# A helical minibinder against a DUF6415 family protein

Our target is a natural product biosynthesis protein of the DUF6415 family. The site is a mostly helical surface, where leucines, alanines and cysteines lie among charged and polar side chains.

Here is the target, possibly one domain of the full protein: MAPTGMPVLLDEEHDPADVETMRVTSRLVLELARPPSTGELALLVAQLRGHLRVMVPEVETIAARQSQSSDLAACLALACAREARRKLTIPERTSPAGQLALALRLARILDALCNHHDALDPDAGKR

And here is our starting binder, with 64 residues: MRAIIEKILERIANAKSPEEFDELVAELRELAKELLAGESQEEKDRYQSEFDALYFGMNPFRYR

The two are predicted to dock like this:
């Protein structure tokens, strides 16, 4: 039985953990050694779309906080966020090859957004 | 400056060939070198990583 009174308030101040989960997912798709089954593809596309729906607004918010004209990183990140929004409008494909191509496109832009998020987030001196 | 960068980025998003895509990304990299002049090597390395991510994420011609 799930415990009663589980807090509705999020203790998910782990934005870096959320980014790492999304990066792991994108890299999983990009590094597939064998073609996934139709069922696996459907799950991966749904997962990638869900990650993008979270990551795109995160990147847009962080980029919007930058100074306007001199911030190259914000411009690069916003361009990738716009492209991700376009890719989210692509309907699921009926063929396995088309669905894999969609998954790869979603994974590539998700990976890019994860990198832009890290570049704009002042949290670490990671290299 | 933002307007110039945004124009190049829009052209990258609409590139019709791999040659056009690569040339536009190269133009953006050259502009960025001027913008980053005087910045630390650490900052330059960070932007190089961001350019690589943008190239990878937005390149429609590398699908195969």
């Amino acid at each position: 039985m799930a415990p009663t009174g589980m807090p509705v308030l999020l203790d998910e101040e782990h934005d870096p953990a959320d980014v790492e989960t999304m990066r792991v997912t994108s890299r999983l798709v990009l590094e597939l050694a064998r073609p996934p089954s139709t069922g696996e593809l459907a799950l991966l596309v749904a997962q990638l779309r869900g990650h993008l729906r979270v990551m795109v607004p995160e990147v847009e918010t962080i980029a919007a906080r930058q100074s306007q004209s001199s911030d190259l990183a914000a411009c690069l990140a916003l361009a990738c966020a716009r492209e991700a929004r376009r890719k989210l409008t692509i309907p699921e494909r009926t063929s396995p090859a088309g669905q894999l191509a969609l998954a790869l496109r979603l994974a590539r832009i998700l990976d890019a957004l994860c990198n832009h998020h890290d570049a704009l987030d002042p949290d670490a001196g990671k290299r | 400056m933002r307007a110039i960068i945004e124009k190049i980025l829009e052209r990258i998003a609409n590139a019709k060939s791999p040659e056009e895509f690569d040339e536009l990304v190269a133009e953006l990299r050259e502009l960025a070198k001027e913008l980053l002049a005087g910045e630390s090597q650490e900052e330059k390395d960070r932007y190089q990583s961001e350019f690589d991510a943008l190239y990878f994420g937005m390149n429609p011609f590398r699908y195969r």

Every structure and binding outcome here is computed, and none is an experimental finding.

The binder has three helices and meets the target mainly through helix 1, helix 3 and its tail loop. All substitutions are in the binder. Each mutant is made from the best design so far, the incumbent, and is compared with it.

## Helix 3 and its neighbors

We begin with L28→R + F56→Y. L28, on helix 2, grazes the target's L76, while F56, on helix 3, rests against the target's L30 and R108. For this mutant, predicted association is strongly disfavored relative to the starting design. No reliable pose emerges. A charge near a greasy patch may be the trouble, but we cannot separate the two substitutions.

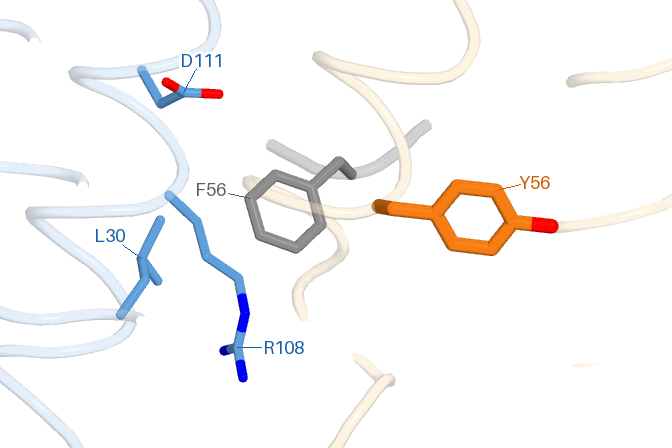
F56→Y is overlaid on the earlier pose, with the old side chain in gray, the new one in orange, and target residues L30, R108 and D111 in blue. These views use one predicted model apiece and draw its polar contacts as dashes; a bond that most other predictions lack is treated as absent in the text.

Next comes L9→Y + F56→I. L9, on helix 1, nestles among the target's C75, L76 and A79, and F56 meets its L30 and R108. After these substitutions, the binder is predicted to hold on far more loosely than the incumbent does. Without a trustworthy pose, we can only suspect that tyrosine is too bulky for the leucine's place.

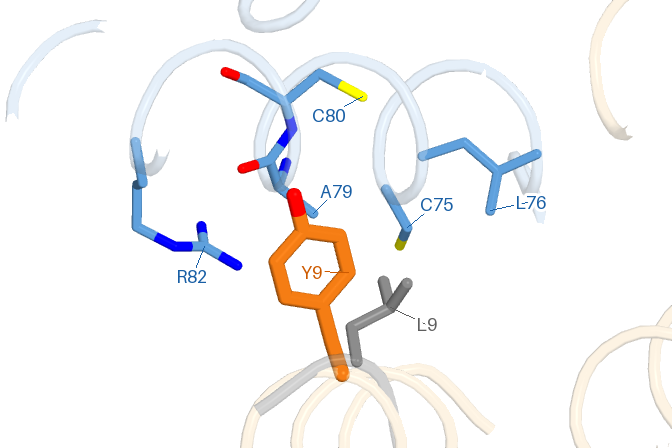
L9→Y is laid onto the earlier pose beside the target's C75, L76 and A79.

Now take A53→G + F56→K, where the alanine touches the target's A112 and the phenylalanine its L30 and R108. Carrying this pair, the binder is severely impaired in modelled binding. Glycine hardly reaches A112, and lysine makes a backbone hydrogen bond with R108 but gives up the ring's packing. Lost nonpolar contact and a floppier helix could both contribute.

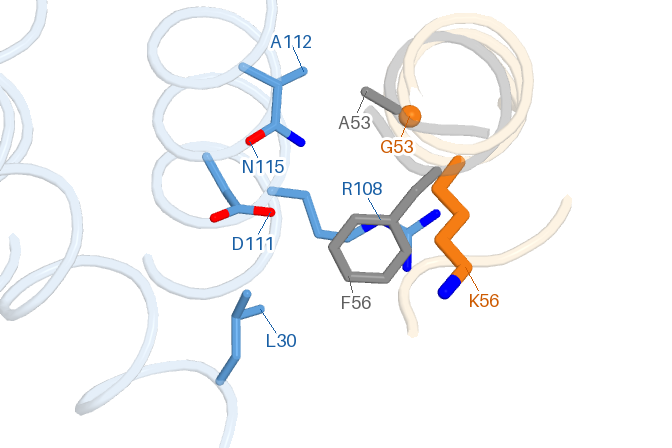
A53→G + F56→K appears with the target's L30, R108 and A112.

## The tail loop

In F56→A + Y63→K, that same phenylalanine changes along with a tail tyrosine, which lies on the target's L104 and makes a backbone hydrogen bond with its R108. If we apply both, binding is expected to fall sharply. Each new side chain only brushes R108, and the binder's R62 now sits near that like charge. Lost packing plus repulsion is a plausible explanation.

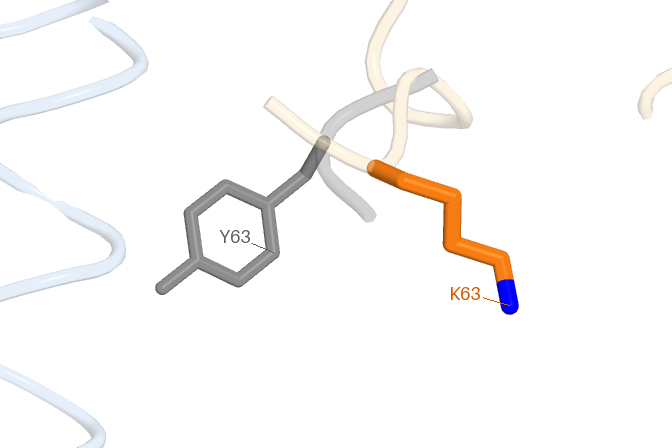
Y63→K is shown with the old binder laid onto the new pose and no target residue near enough to draw.

L28→F + Y63→E replaces that tyrosine again, together with the leucine that skims the target's L76. Computed association is heavily disfavored relative to the incumbent. F28 does settle against the target's L72 and L76, but E63 finds no lasting partner and the binder shifts. The new packing apparently cannot offset the disturbance.

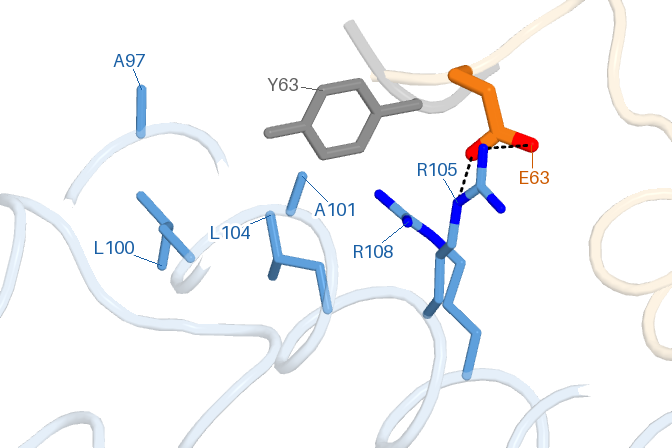
Y63→E is seen near the target's L104, R105 and R108.

## The patch around the target's L72 and L76

Consider I5→L + L9→T, both on helix 1. I5 touches the target's L72 and C75, and L9 spans its C75, L76 and A79. The predicted grip is much looser than the incumbent's. L5 keeps the same partners, whereas T9 retains only A79, which suggests that threonine is too short and polar to cover this patch.

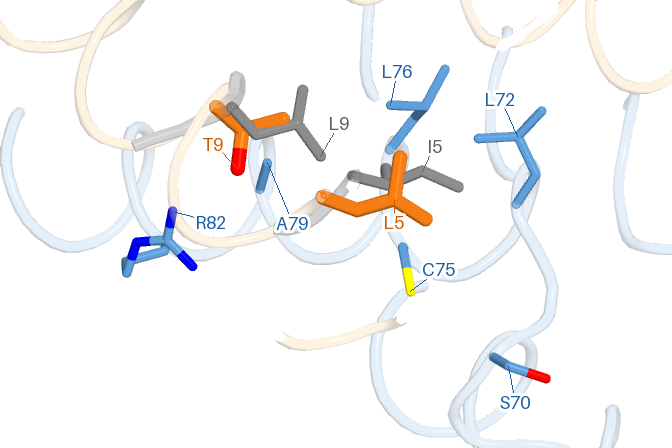
I5→L + L9→T faces the target's L72, C75, L76 and A79.

Y47→L + F51→I replaces two rings on helix 3. Y47 lies against the target's L72 and A73, and F51 against its L72 and L76. Carrying these, the binder is improved in predicted binding, and this mutant becomes the incumbent. L47 reaches L72, A73 and L76, I51 touches L76 lightly, and the binder's L28 now packs there too. Smaller aliphatic side chains may let the helices seat more snugly.

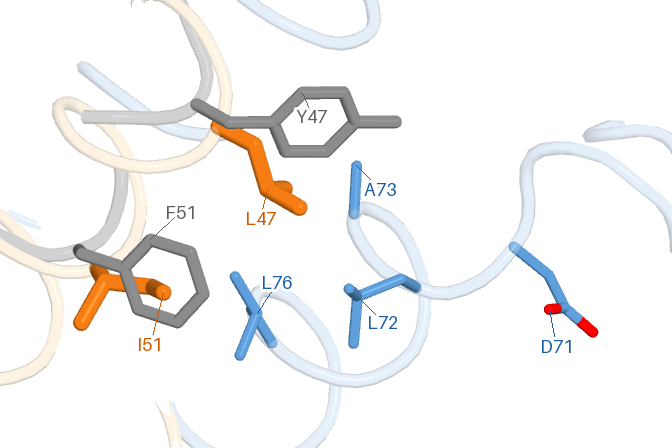
Y47→L + F51→I is shown against the target's L72, A73 and L76.

## Along the face of helix 3

From there we try I51→A + F56→Y. I51 has that light contact with the target's L76, and F56 now touches its L30, R108 and D111. With both applied, modelled binding drops steeply. Yet both positions keep their partners, so the contacts do not explain the loss. Alanine might leave a gap in the binder's own packing.

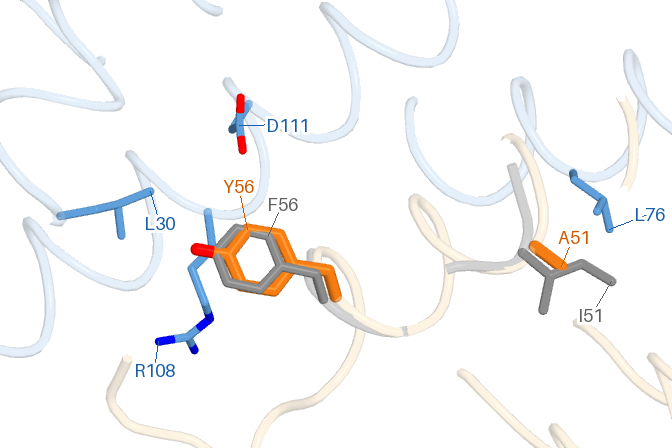
I51→A + F56→Y appears beside the target's L30, L76, R108 and D111.

E50→L + F56→Y pairs the same ring change with the replacement of a glutamate lying against the target's A73, H116 and A119. Predicted association is favored over the incumbent, so both substitutions carry forward. L50 rests on H116 and A119 and makes a backbone hydrogen bond with H116. Y56 sits on the target's L30 and R108, with a backbone hydrogen bond to the latter. Leucine probably suits this spot better than a charge does, although neither substitution is tested alone.

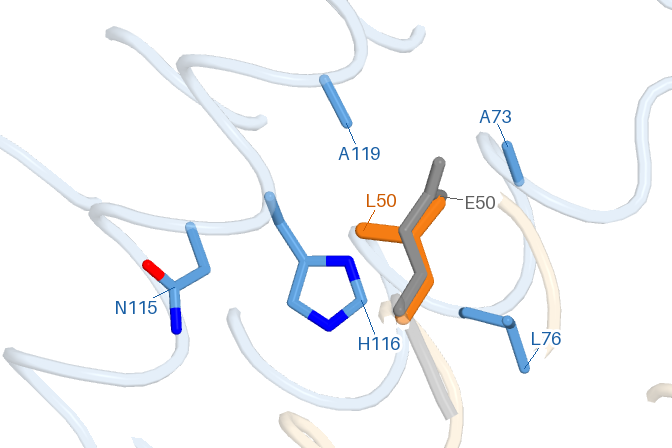
E50→L is shown with the target's A73, H116 and A119.

What about A53→Q + G57→W? A53 sits on the target's A112, and G57 just skirts its K87, R108, I109 and A112. After this change, the binder is expected to hold on far more weakly than the incumbent. Q53 hydrogen-bonds to the target's N115, and W57 spreads across its A79, C80, E83, I109 and A112, but the pose moves. The added bulk seems to lever the binder out of position.

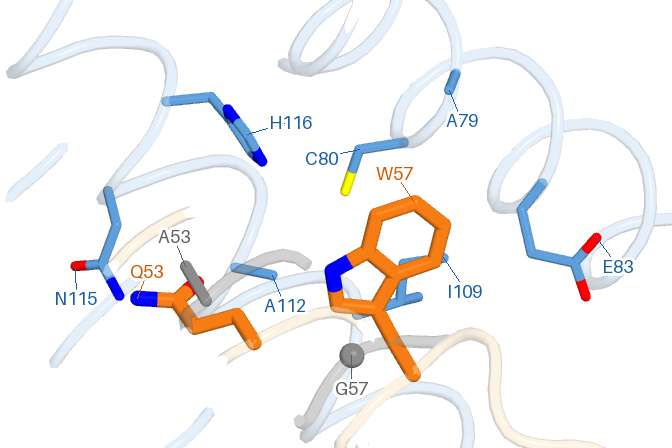
A53→Q + G57→W is drawn among the target's C80, E83, I109, A112 and N115.

## The two ends of the interface

In L47→Y + Y63→R, the old leucine touches the target's L72 and A73, and the old tyrosine its L104 and R108. This mutant is essentially unchanged in predicted binding, so the incumbent stays. Y47 keeps the same partners. R63 has no stable contact, but the binder's R64 gains a backbone hydrogen bond with R108, hinting that the tail can rearrange to compensate.

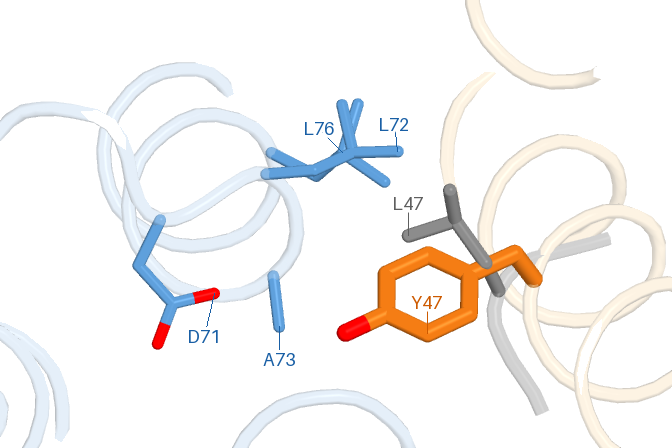
L47→Y is seen beside the target's L72 and A73.

I5→L + E6→L alters the isoleucine on the target's L72 and C75, and the glutamate that forms a salt bridge with its R82. If we make both changes, computed binding stays about flat, and neither is kept. L5 preserves the packing, while L6 leans on C75. The salt bridge therefore looks replaceable, at least when a nonpolar contact takes over.

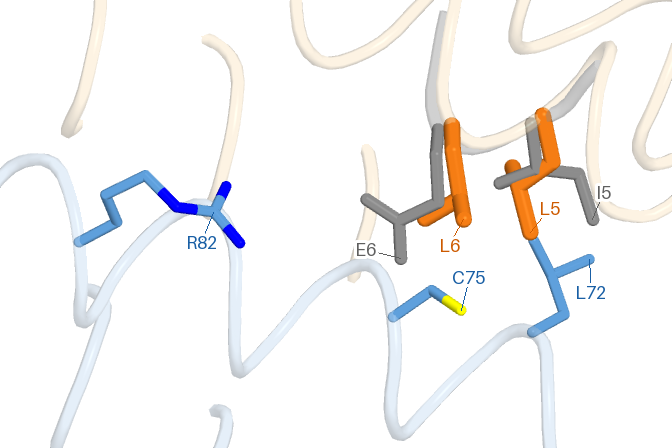
I5→L + E6→L appears with the target's L72, C75 and R82.

## The center of the site and its flanks

A53→L + L54→Q changes neighbors on helix 3, the first touching the target's A112 and the second its L76 and C80. Modelled association is strongly disfavored relative to the incumbent. L53 adds contact with the target's N115, and Q54 keeps its partners while hydrogen-bonding to the target's H116 and L76 backbone. Those bonds may not repay the cost of burying an amide, and L53 may crowd the interface.

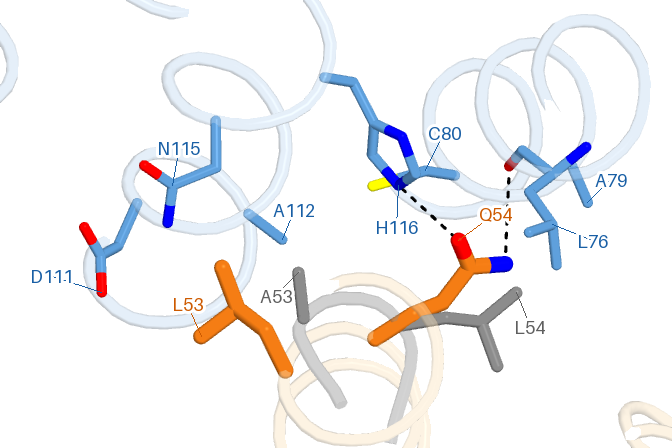
A53→L + L54→Q faces the target's L76, C80, A112, N115 and H116.

With R2→S + L9→E, we change an arginine that only skims the target's S67, D71 and C75, and the leucine on its C75, L76 and A79. The binder's predicted hold is far looser than the incumbent's, with no dependable pose. A carboxylate on that nonpolar patch is the likely culprit, in keeping with the tyrosine and threonine mutants at position 9.

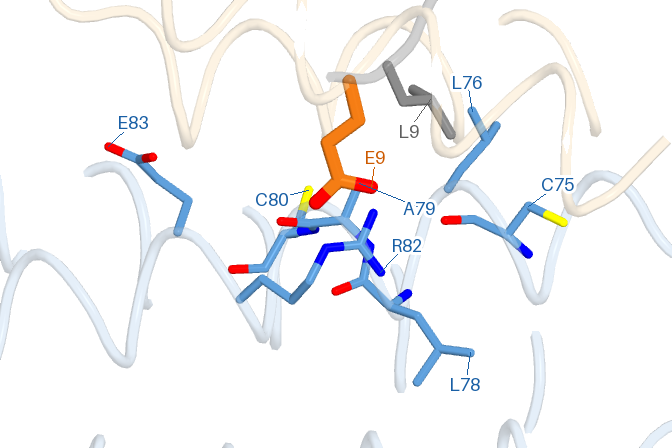
L9→E is overlaid on the earlier pose near the target's C75, L76 and A79.

Then comes G57→L + R64→E. The glycine lies just within reach of the target's R108 and I109, while the terminal arginine touches its L104 and hydrogen-bonds to its L30 backbone. Carrying these, the binder is greatly impaired in computed binding. L57 presses against R108 and I109, E64 loses its hold, and the pose changes. Crowding at 57 and a released tail could each be responsible.

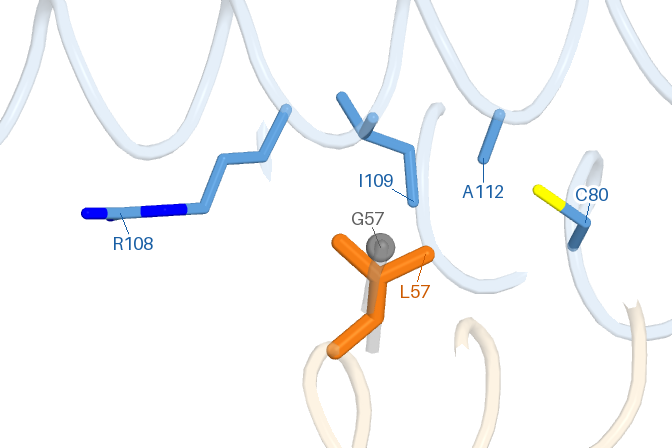
G57→L is shown with the target's C80, R108, I109 and A112.

M58→E + R64→Y changes that arginine again, along with the helix 3 methionine lying across the target's A79, C80 and E83. If both are applied, binding is predicted to go down a long way. E58 meets the target's C80, E83 and I109, Y64 scarcely reaches its R108, and the binder's L54 leaves the target's L76. Placing one glutamate against another is probably part of the cost.

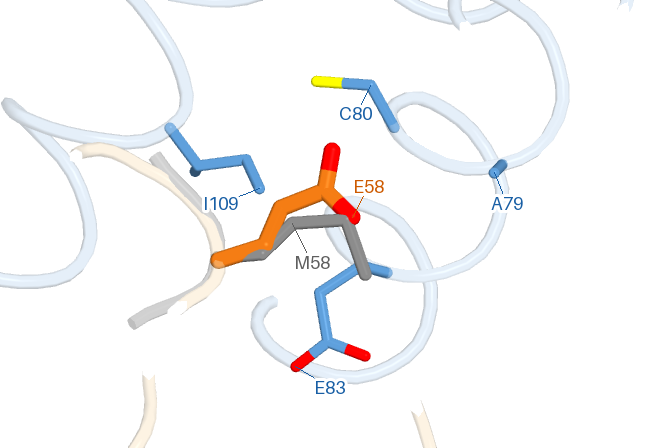
M58→E sits beside the target's A79, C80, E83 and I109.

## Where helix 3 meets the tail

In I5→L + N59→E, the isoleucine rests on the target's L72 and C75, and the loop asparagine makes a backbone hydrogen bond with its R108. Predicted association is disfavored relative to the incumbent. L5 keeps its contacts, but E59 has no steady partner, and the binder's Y63 moves to the target's R105 while R64 lets go. Since L5 is tolerated alongside L6, the disturbed tail is the likelier cause.

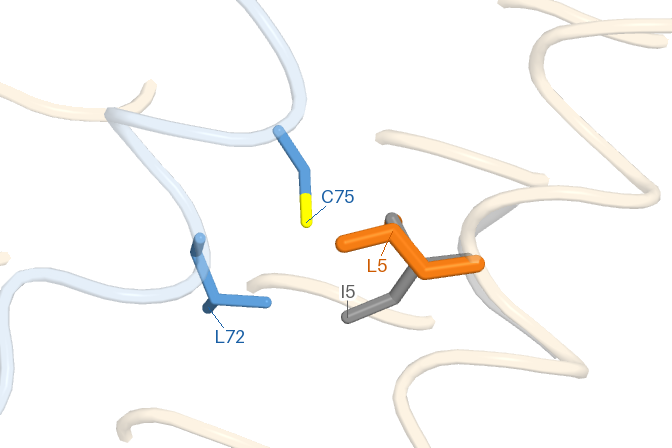
I5→L is drawn against the target's L72 and C75.

G57→E + R62→Y replaces the glycine near the target's I109 and A112, and an arginine that makes a backbone hydrogen bond with its R108 despite their like charges. After this change, the modelled hold is much weaker than the incumbent's. E57 contacts the target's C80, I109 and A112 and hydrogen-bonds to its H116, but the binder's A53 lifts off A112 and Y62 makes no lasting contact. Again, there may be too little room at 57.

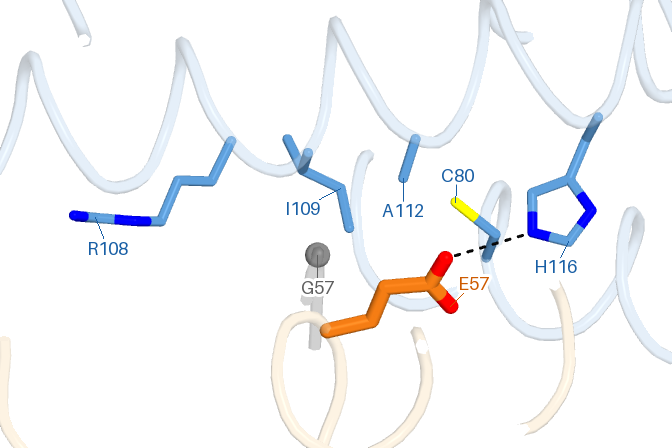
G57→E appears among the target's C80, I109, A112 and H116.

In L36→M + M58→K, the helix 2 leucine grazes the target's L72, and the methionine covers its A79, C80 and E83. This mutant is badly impaired in predicted binding, and no convincing pose is found. Lysine could in principle pair with E83, but mutants with either charge at 58 lose, suggesting that nonpolar packing matters more there.

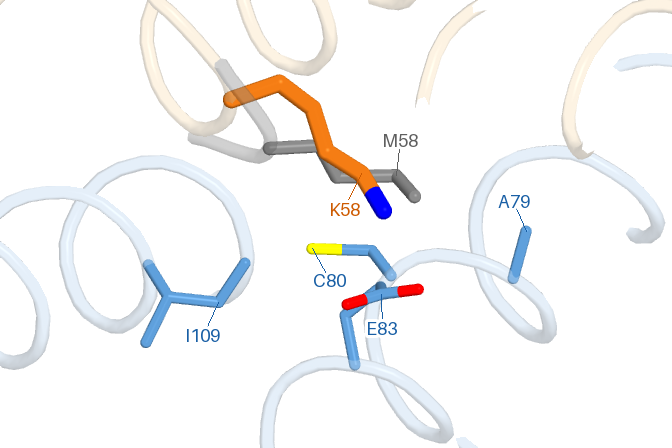
M58→K is laid onto the earlier pose beside the target's A79, C80 and E83.

## The interface as a whole

The best design carries Y47→L + E50→L + F51→I + F56→Y. It is predicted to bind far better than the starting design, and its interface is modelled with confidence.

Here is its sequence: MRAIIEKILERIANAKSPEEFDELVAELRELAKELLAGESQEEKDRLQSLIDALYYGMNPFRYR

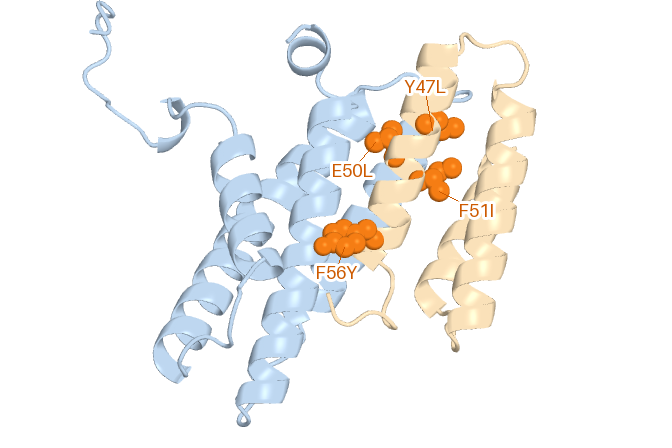
The final complex shows the target in pale blue and the binder in pale orange, with side chains that differ from the start as orange spheres.

So what does this target want? Because the substitutions come in pairs, lessons about single positions are inferences. The predictions favor an aliphatic face over the target's helix from L72 to C80, supplied by the binder's I5, L9, L28, L47, I51, L54 and M58. Leucine at 9 and 54 and methionine at 58 look especially worth keeping, since every mutant with a polar or charged replacement there fares much worse.

Along helix 3, the predictions favor leucine at 50 against the target's H116 and A119, alanine at 53 and glycine at 57 where space seems tight, and an aromatic ring at 56 against the target's L30 and R108. They also favor a tail that stays anchored, with the binder's N59, R62 and Y63 making backbone hydrogen bonds with the target's R108, and R64 reaching its L30 and L104. Binder positions 5, 6, 47 and 63 show some latitude in particular combinations.

What the predictions disfavor is charge in the nonpolar center, bulk at 53 or 57, and loss of the ring at 56. Several mutants gain hydrogen bonds or packing and still lose predicted binding, so a new contact seems worth having only when the rest of the binder stays seated.